Client: What chemical problem does this site pose?

Consultant: A binder must cover exposed hydrophobic side chains on the target's helices while accommodating the acidic and basic groups around them. The target is an insertion element IS150 InsJ-like helix-turn-helix domain-containing protein from Pirellulaceae. All structures and binding effects here are computed, with no experimental test.

Client: The target reads: MPGKAAKIQVTERQFEILEEIVASRTAAVRLVQRAKVVLLAFAKHNNEEVGEIVGLNPQQASVWRKRWRDGWQRLISIECNEPRSVLKNEIETLLADKQRKGRASKFTPEQQVAIVAIACENPDEESDRPIAQFTVREIVDEAVKREIVPSISRTAVWSFLKSHRCSAASK

The 72-residue minibinder, our first template, reads: SNAYANELAKLSPEDQINVAYIRWLIFRDDVKRTGPADQLKALVRKYGSKFSNPTARRIMEKALAEIDEMQQ

Computed backbone of the complex, before any changes:
Amino acid sequence: MPGKAAKIQVTERQFEILEEIVASRTAAVRLVQRAKVVLLAFAKHNNEEVGEIVGLNPQQASVWRKRWRDGWQRLISIECNEPRSVLKNEIETLLADKQRKGRASKFTPEQQVAIVAIACENPDEESDRPIAQFTVREIVDEAVKREIVPSISRTAVWSFLKSHRCSAASK
Amino acid sequence: SNAYANELAKLSPEDQINVAYIRWLIFRDDVKRTGPADQLKALVRKYGSKFSNPTARRIMEKALAEIDEMQQ
Repeated sequence: MPGKAAKIQVTERQFEILEEIVASRTAAVRLVQRAKVVLLAFAKHNNEEVGEIVGLNPQQASVWRKRWRDGWQRLISIECNEPRSVLKNEIETLLADKQRKGRASKFTPEQQVAIVAIACENPDEESDRPIAQFTVREIVDEAVKREIVPSISRTAVWSFLKSHRCSAASK
Repeated sequence: SNAYANELAKLSPEDQINVAYIRWLIFRDDVKRTGPADQLKALVRKYGSKFSNPTARRIMEKALAEIDEMQQ
């Protein structure tokens, strides 16, 4: 389906957070600019129009439009599974100058690797379950059971899996 | 431009209001740029009573209240 500009998606909650960023008198200028790029793209503007409005060239506007599009599925996962404040932090991280991996990570690299290693295991050898692969929730439970960490969110596990190119069974 | 106006007119009434609201929000601190506020008010006048969509209604109510406050 051809269109005049690349189509992006924004949920109602994501829209509210982007509104808050654009309306903020205290948010970083670059963050506000990038939030405007996303909102104008949602409002059907092409990269040239977006650039003229926010003070970017079309190539720069394209970068932020694509970053939002590429990150949107992760935003959805967070929106479905985590509090609003976590979603807001992730949106701000997605629109940062450089993506801040582990922005609030409380886990050492050794802990992260140990958690990811659970996803590489064969559950049939480690449990009596009939499935071939741990789910993200099961990885959370195993990480706590094995005392790798005292607690961990599903979103943190998912993030570690993605950055280490591992997978878990879907819901 | 005429190309922008033609593309806007093709949108559903709710999408037209969403676009107008977003433009108003982005430009609201530019006191010399009155077009976004005027466009939003015109669209609300044209379509506002016909919407049951909660997002469109919230946008209309919030924006009109802020526009009225800025004009005092």

What does N18R do in the binder's first helix?

Consultant: It is predicted to be helpful. N18 has no steady contact, whereas arginine forms a salt bridge with target E12 and lies against target F15 and F42. Its long stem and charged tip plausibly suit this mixed patch. This mutant becomes the template.

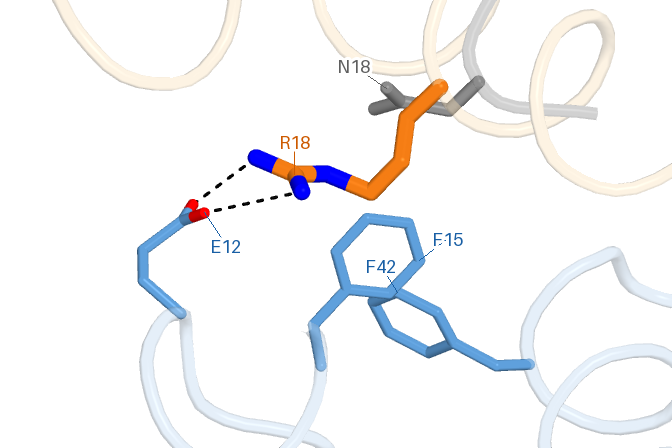
N18R beside target E12, F15 and F42, with the old side chain gray, the new orange and the target's residues blue. Here and below, any dashes link polar atoms that lie close in one sampled model; the text follows the consensus of the predictions, so the two can differ.

Client: What about S1H, R18D and R23S?

Consultant: They come out far behind in the prediction, with no reliable pose. S1 has no steady contact, but the others remove the arginine by target E12 and the one hydrogen-bonded to target H45. Aspartate might repel E12, though no substitution is isolated.

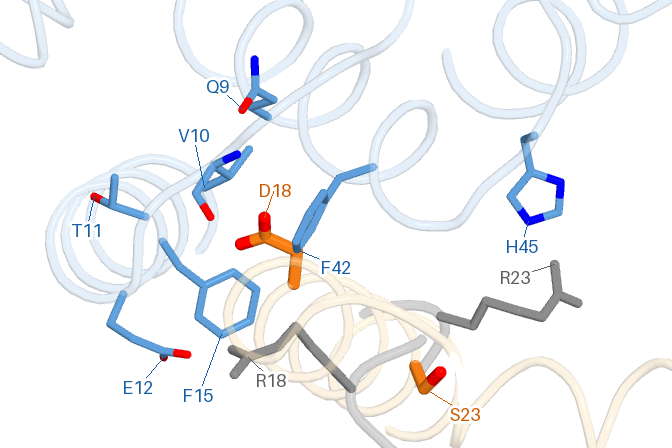
R18D and R23S overlaid on the earlier pose, near target E12, F15, F42 and H45.

Client: And R23W, L25A and R58Y?

Consultant: This mutant is predicted to bind much more weakly, and its placement is uncertain. In the template, R23 bonds to target H45, L25 rests on target E19 and V22, and R58 pairs with E19. Any of these losses could matter.

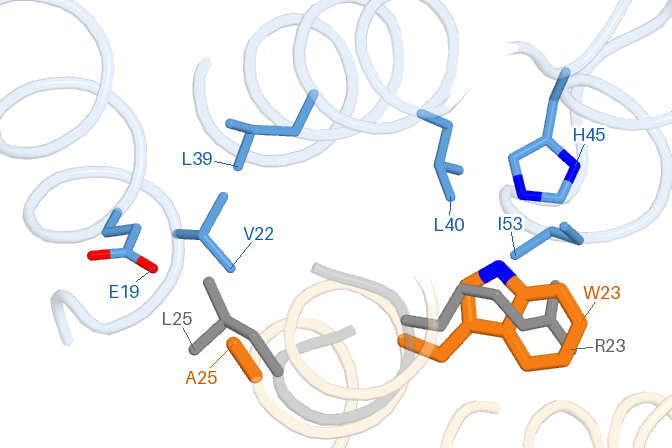
L25A and R23W near target E19, V22 and H45.

Client: How does L25R fare?

Consultant: It is far inferior by the score, with no dependable pose. Leucine covers target V22 and E19 from the first helix. Arginine could in principle pair with E19, but probably fits poorly against the valine.

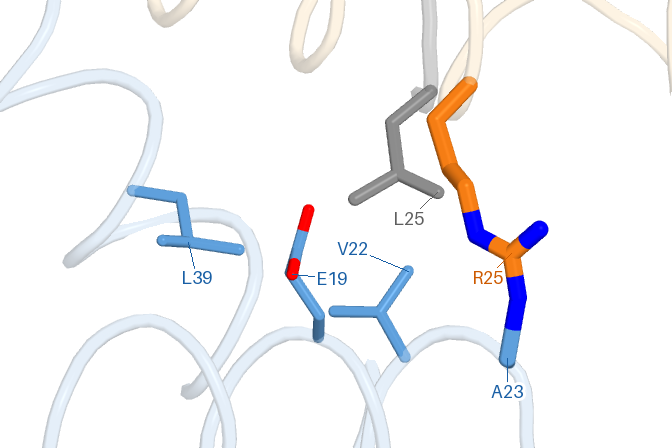
L25R near target E19, V22 and L39.

Client: Suppose we combine Y4F, L8M and I26L.

Consultant: The combination is predicted to be very harmful, leaving the pose unresolved. In the template, loop residue Y4 hydrogen-bonds to target H45 and the A43 backbone, L8 grazes A43, and I26 meets target K36 and L40. Losing the hydroxyl or changing the branching might matter, but the effects cannot be separated.

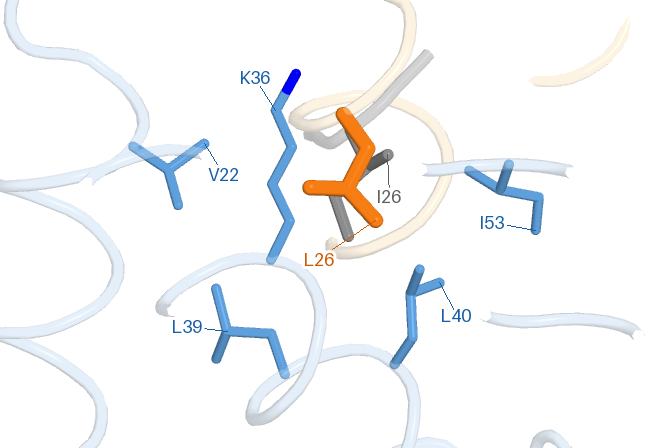
I26L near target K36, L39 and L40.

Client: And L25I?

Consultant: It comes out behind in the prediction. Isoleucine keeps target E19 but loses V22, and binder R18 leaves target F15. Branching nearer the backbone seems to spoil the fit, despite similar hydrophobicity.

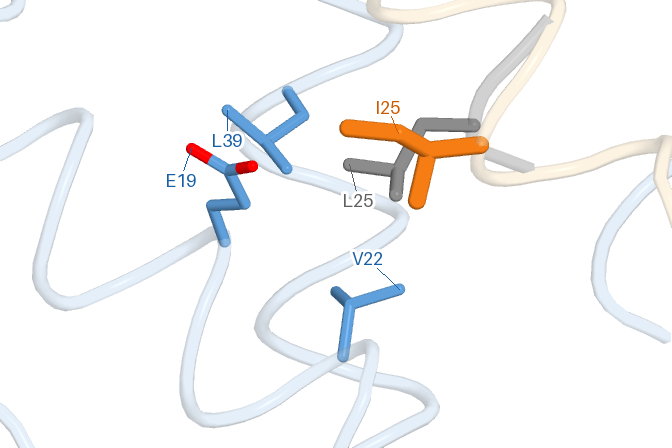
L25I beside target E19, V22 and L39.

Client: What happens with T55K in the third helix?

Consultant: Predicted binding is much weaker, and no trustworthy pose emerges. Threonine sits against target E12. Lysine offers a complementary charge, but may be too long for that space.

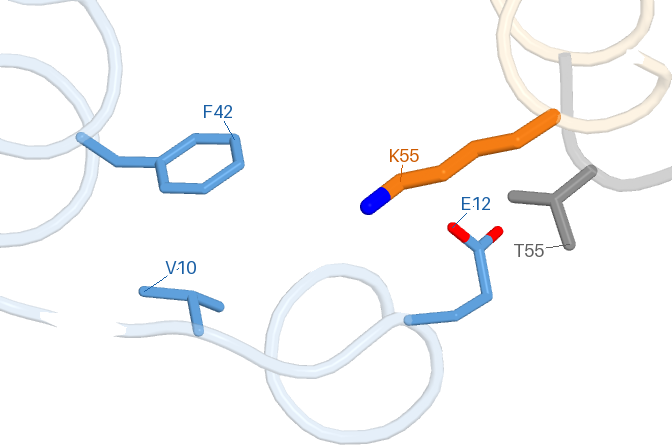
T55K near target V10, E12 and F42.

Client: What of Y4D with L25R?

Consultant: The pair falls far behind in the prediction, without a settled pose. It removes the tyrosine lying on target K44 and H45 and the leucine on target V22. L25R alone does similar damage, so this says little about Y4D.

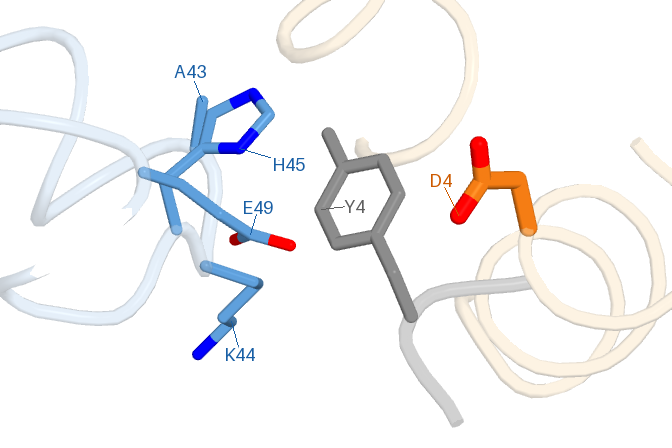
Y4D overlaid on the earlier pose, near target A43, K44, H45 and E49.

Client: How about L11M, R18K and I59A?

Consultant: The mutant is inferior by the score. Methionine contacts target K44 more fully than leucine does, and position 59 trades a faint touch on target F15 for one on E19. Lysine keeps target F42 but loses E12 and F15, while binder Y4 loses its backbone hydrogen bond to target A43. Those losses may outweigh the gain.

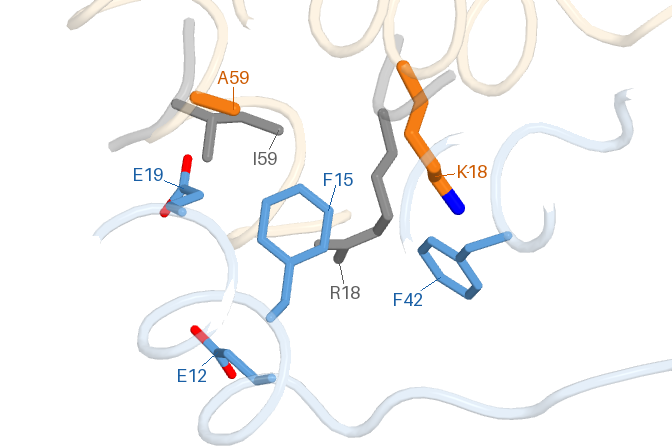
R18K and I59A near target E12, F15, E19 and F42.

Client: And R18F?

Consultant: It is predicted to be harmless, but no real gain. The binder adopts a different pose, with position 18 leaving target E12, F15 and F42 for V22, K36, L39 and L40. The ring finds another largely nonpolar patch, so it is not simply replacing arginine. The template keeps R18.

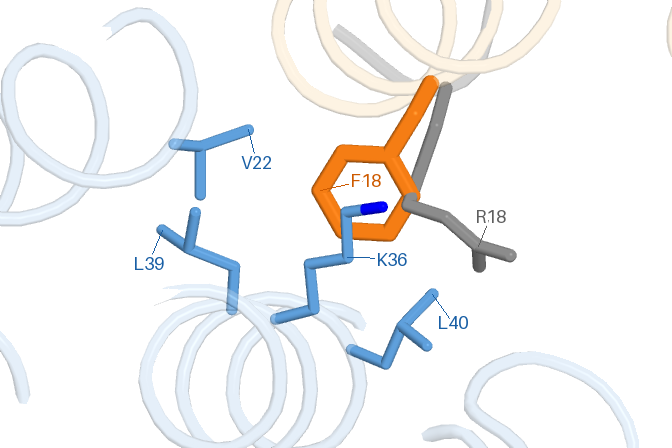
R18F with the old binder laid onto the new pose, near target V22, K36, L39 and L40.

Client: What does R23I do?

Consultant: It is predicted to be severely harmful, with no convincing pose. Isoleucine cannot make arginine's hydrogen bond to target H45, and its branching may also fit badly. The contacts do not settle the cause.

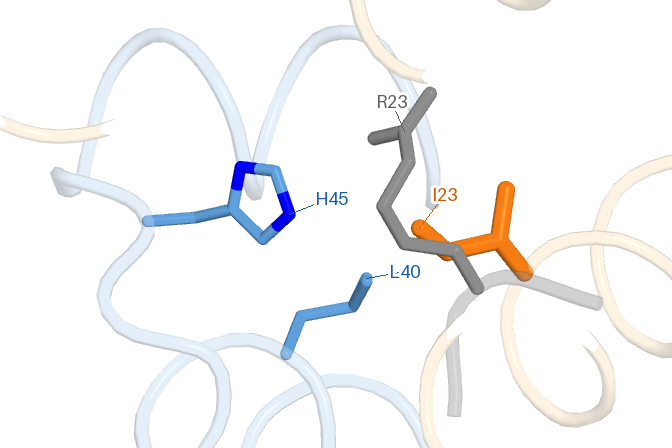
R23I near target L40 and H45.

Client: And R23Y with I26E?

Consultant: They are far inferior by the score, and the binder's position is unclear. Both the arginine at target H45 and the isoleucine on target K36 and L40 are gone. Burying glutamate against L40 could be costly, though tyrosine may share the blame.

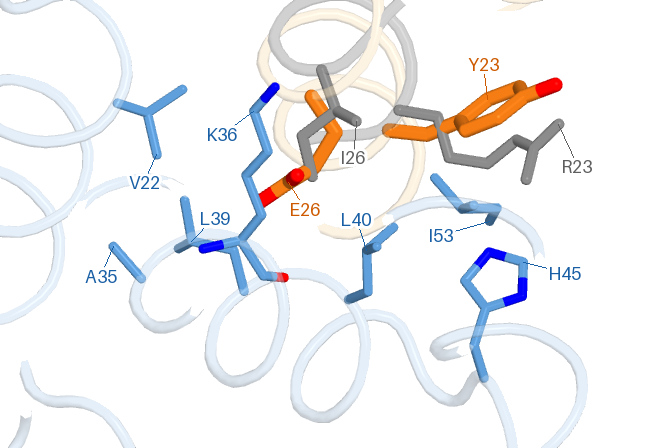
I26E and R23Y overlaid on the earlier pose, near target K36, L40 and H45.

Client: What about L8I and L25Y?

Consultant: Much weaker binding is predicted, without a credible pose. L8 only brushes target A43, so suspicion falls on tyrosine crowding leucine's place by target E19 and V22. That would fit the other results at position 25.

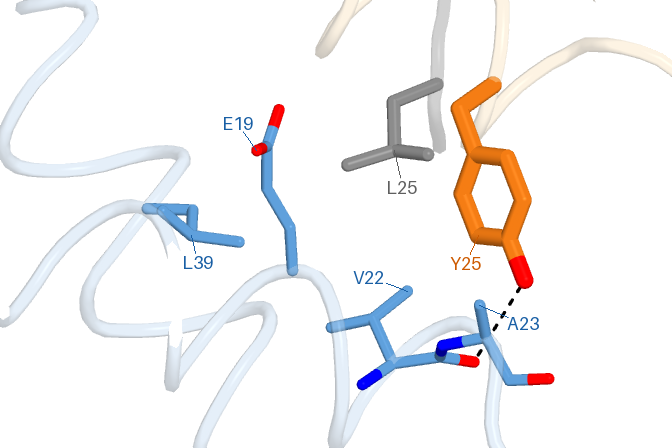
L25Y near target E19, V22 and L39.

Client: How do V19S and L40I fare?

Consultant: They come out ahead in the prediction. Valine rests on target A43, while serine hydrogen-bonds to target H45. Position 40, in the binder's second helix, has no steady contact either way. Binder D15 gains a salt bridge to target K44, and binder Y4 trades its hydrogen bonds for contact with target E49. R18 loses its bridge to target E12, which therefore seems dispensable here. Serine may help, but is not isolated. Both substitutions enter the template.

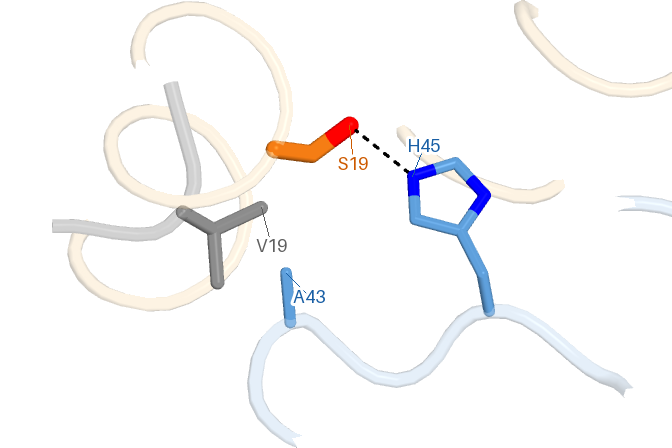
V19S beside target A43 and H45.

Client: What about Y4D and D29A?

Consultant: This mutant is predicted to bind far more weakly. Aspartate replaces tyrosine against target E49, bringing negative charge near both E49 and E52, while alanine removes the salt bridge to target R25. Binder R28 and R58 also lose their links to target A23 and E12, respectively. Repulsion and lost pairing may both contribute.

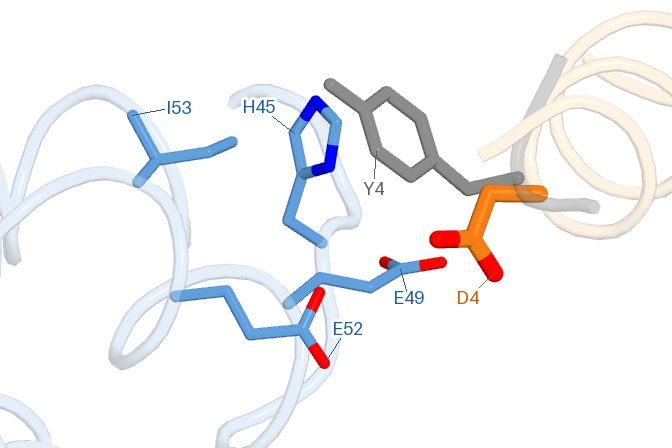
Y4D near target H45, E49, E52 and I53.

Client: And Y4D, K10L and R23L?

Consultant: Together they are superior by the score. The pose shifts, and position 4 leaves target E49, only grazing N46. Position 10 has no steady contact before or after. R23, which lies on target I53 in this template, gives way to a leucine against target H45. Binder S19 and I22 gain target A43, and binder D29 gains target K36, although binder D15 loses target K44. The shift may spare D4 its repulsion, but no single substitution can be credited. All three are kept.

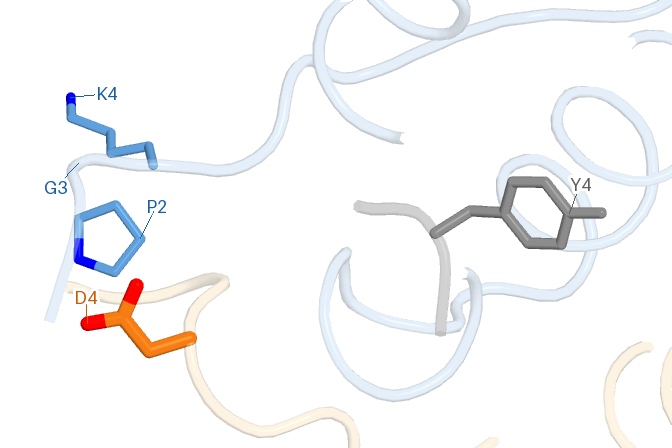
Y4D with the old binder laid onto the new pose, near target P2, G3 and K4.

Client: Which design is best overall?

Consultant: That last mutant, carrying Y4D, K10L, N18R, V19S, R23L and L40I. It comes out far ahead of the start in the prediction, with a confidently modeled interface.

Its sequence is: SNADANELALLSPEDQIRSAYILWLIFRDDVKRTGPADQIKALVRKYGSKFSNPTARRIMEKALAEIDEMQQ

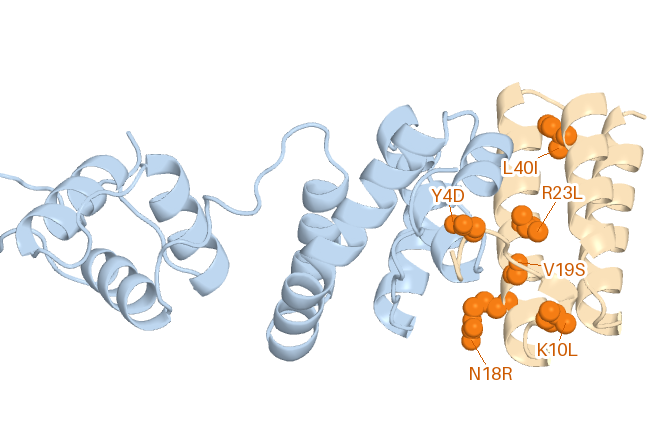
The final complex, with the target pale blue, the binder pale orange and the side chains that differ from the start as orange spheres.

Client: So what does this target want?

Consultant: The predictions favor a hydrophobic face on the binder's first helix: Y21 and I22 over target F15, L25 on target V22, I26 on target L40 and F27 on target I53. Leucine at 25 is the clearest preference. Long-chained R18 lies on target F42, while small, polar S19 and nonpolar L23 meet target H45. Around the rim, binder D29 and D30 pair with target K36, and binder K46 and K50 with target E52 and E49.

The predictions argue against arginine or isoleucine at 25, lysine at 55 and, in the setting tried, isoleucine at 23. More tentatively, they disfavor acids beside the target's glutamates. Y4D appears in both losing and winning mutants, so each substitution needs judging with its companions and its pose.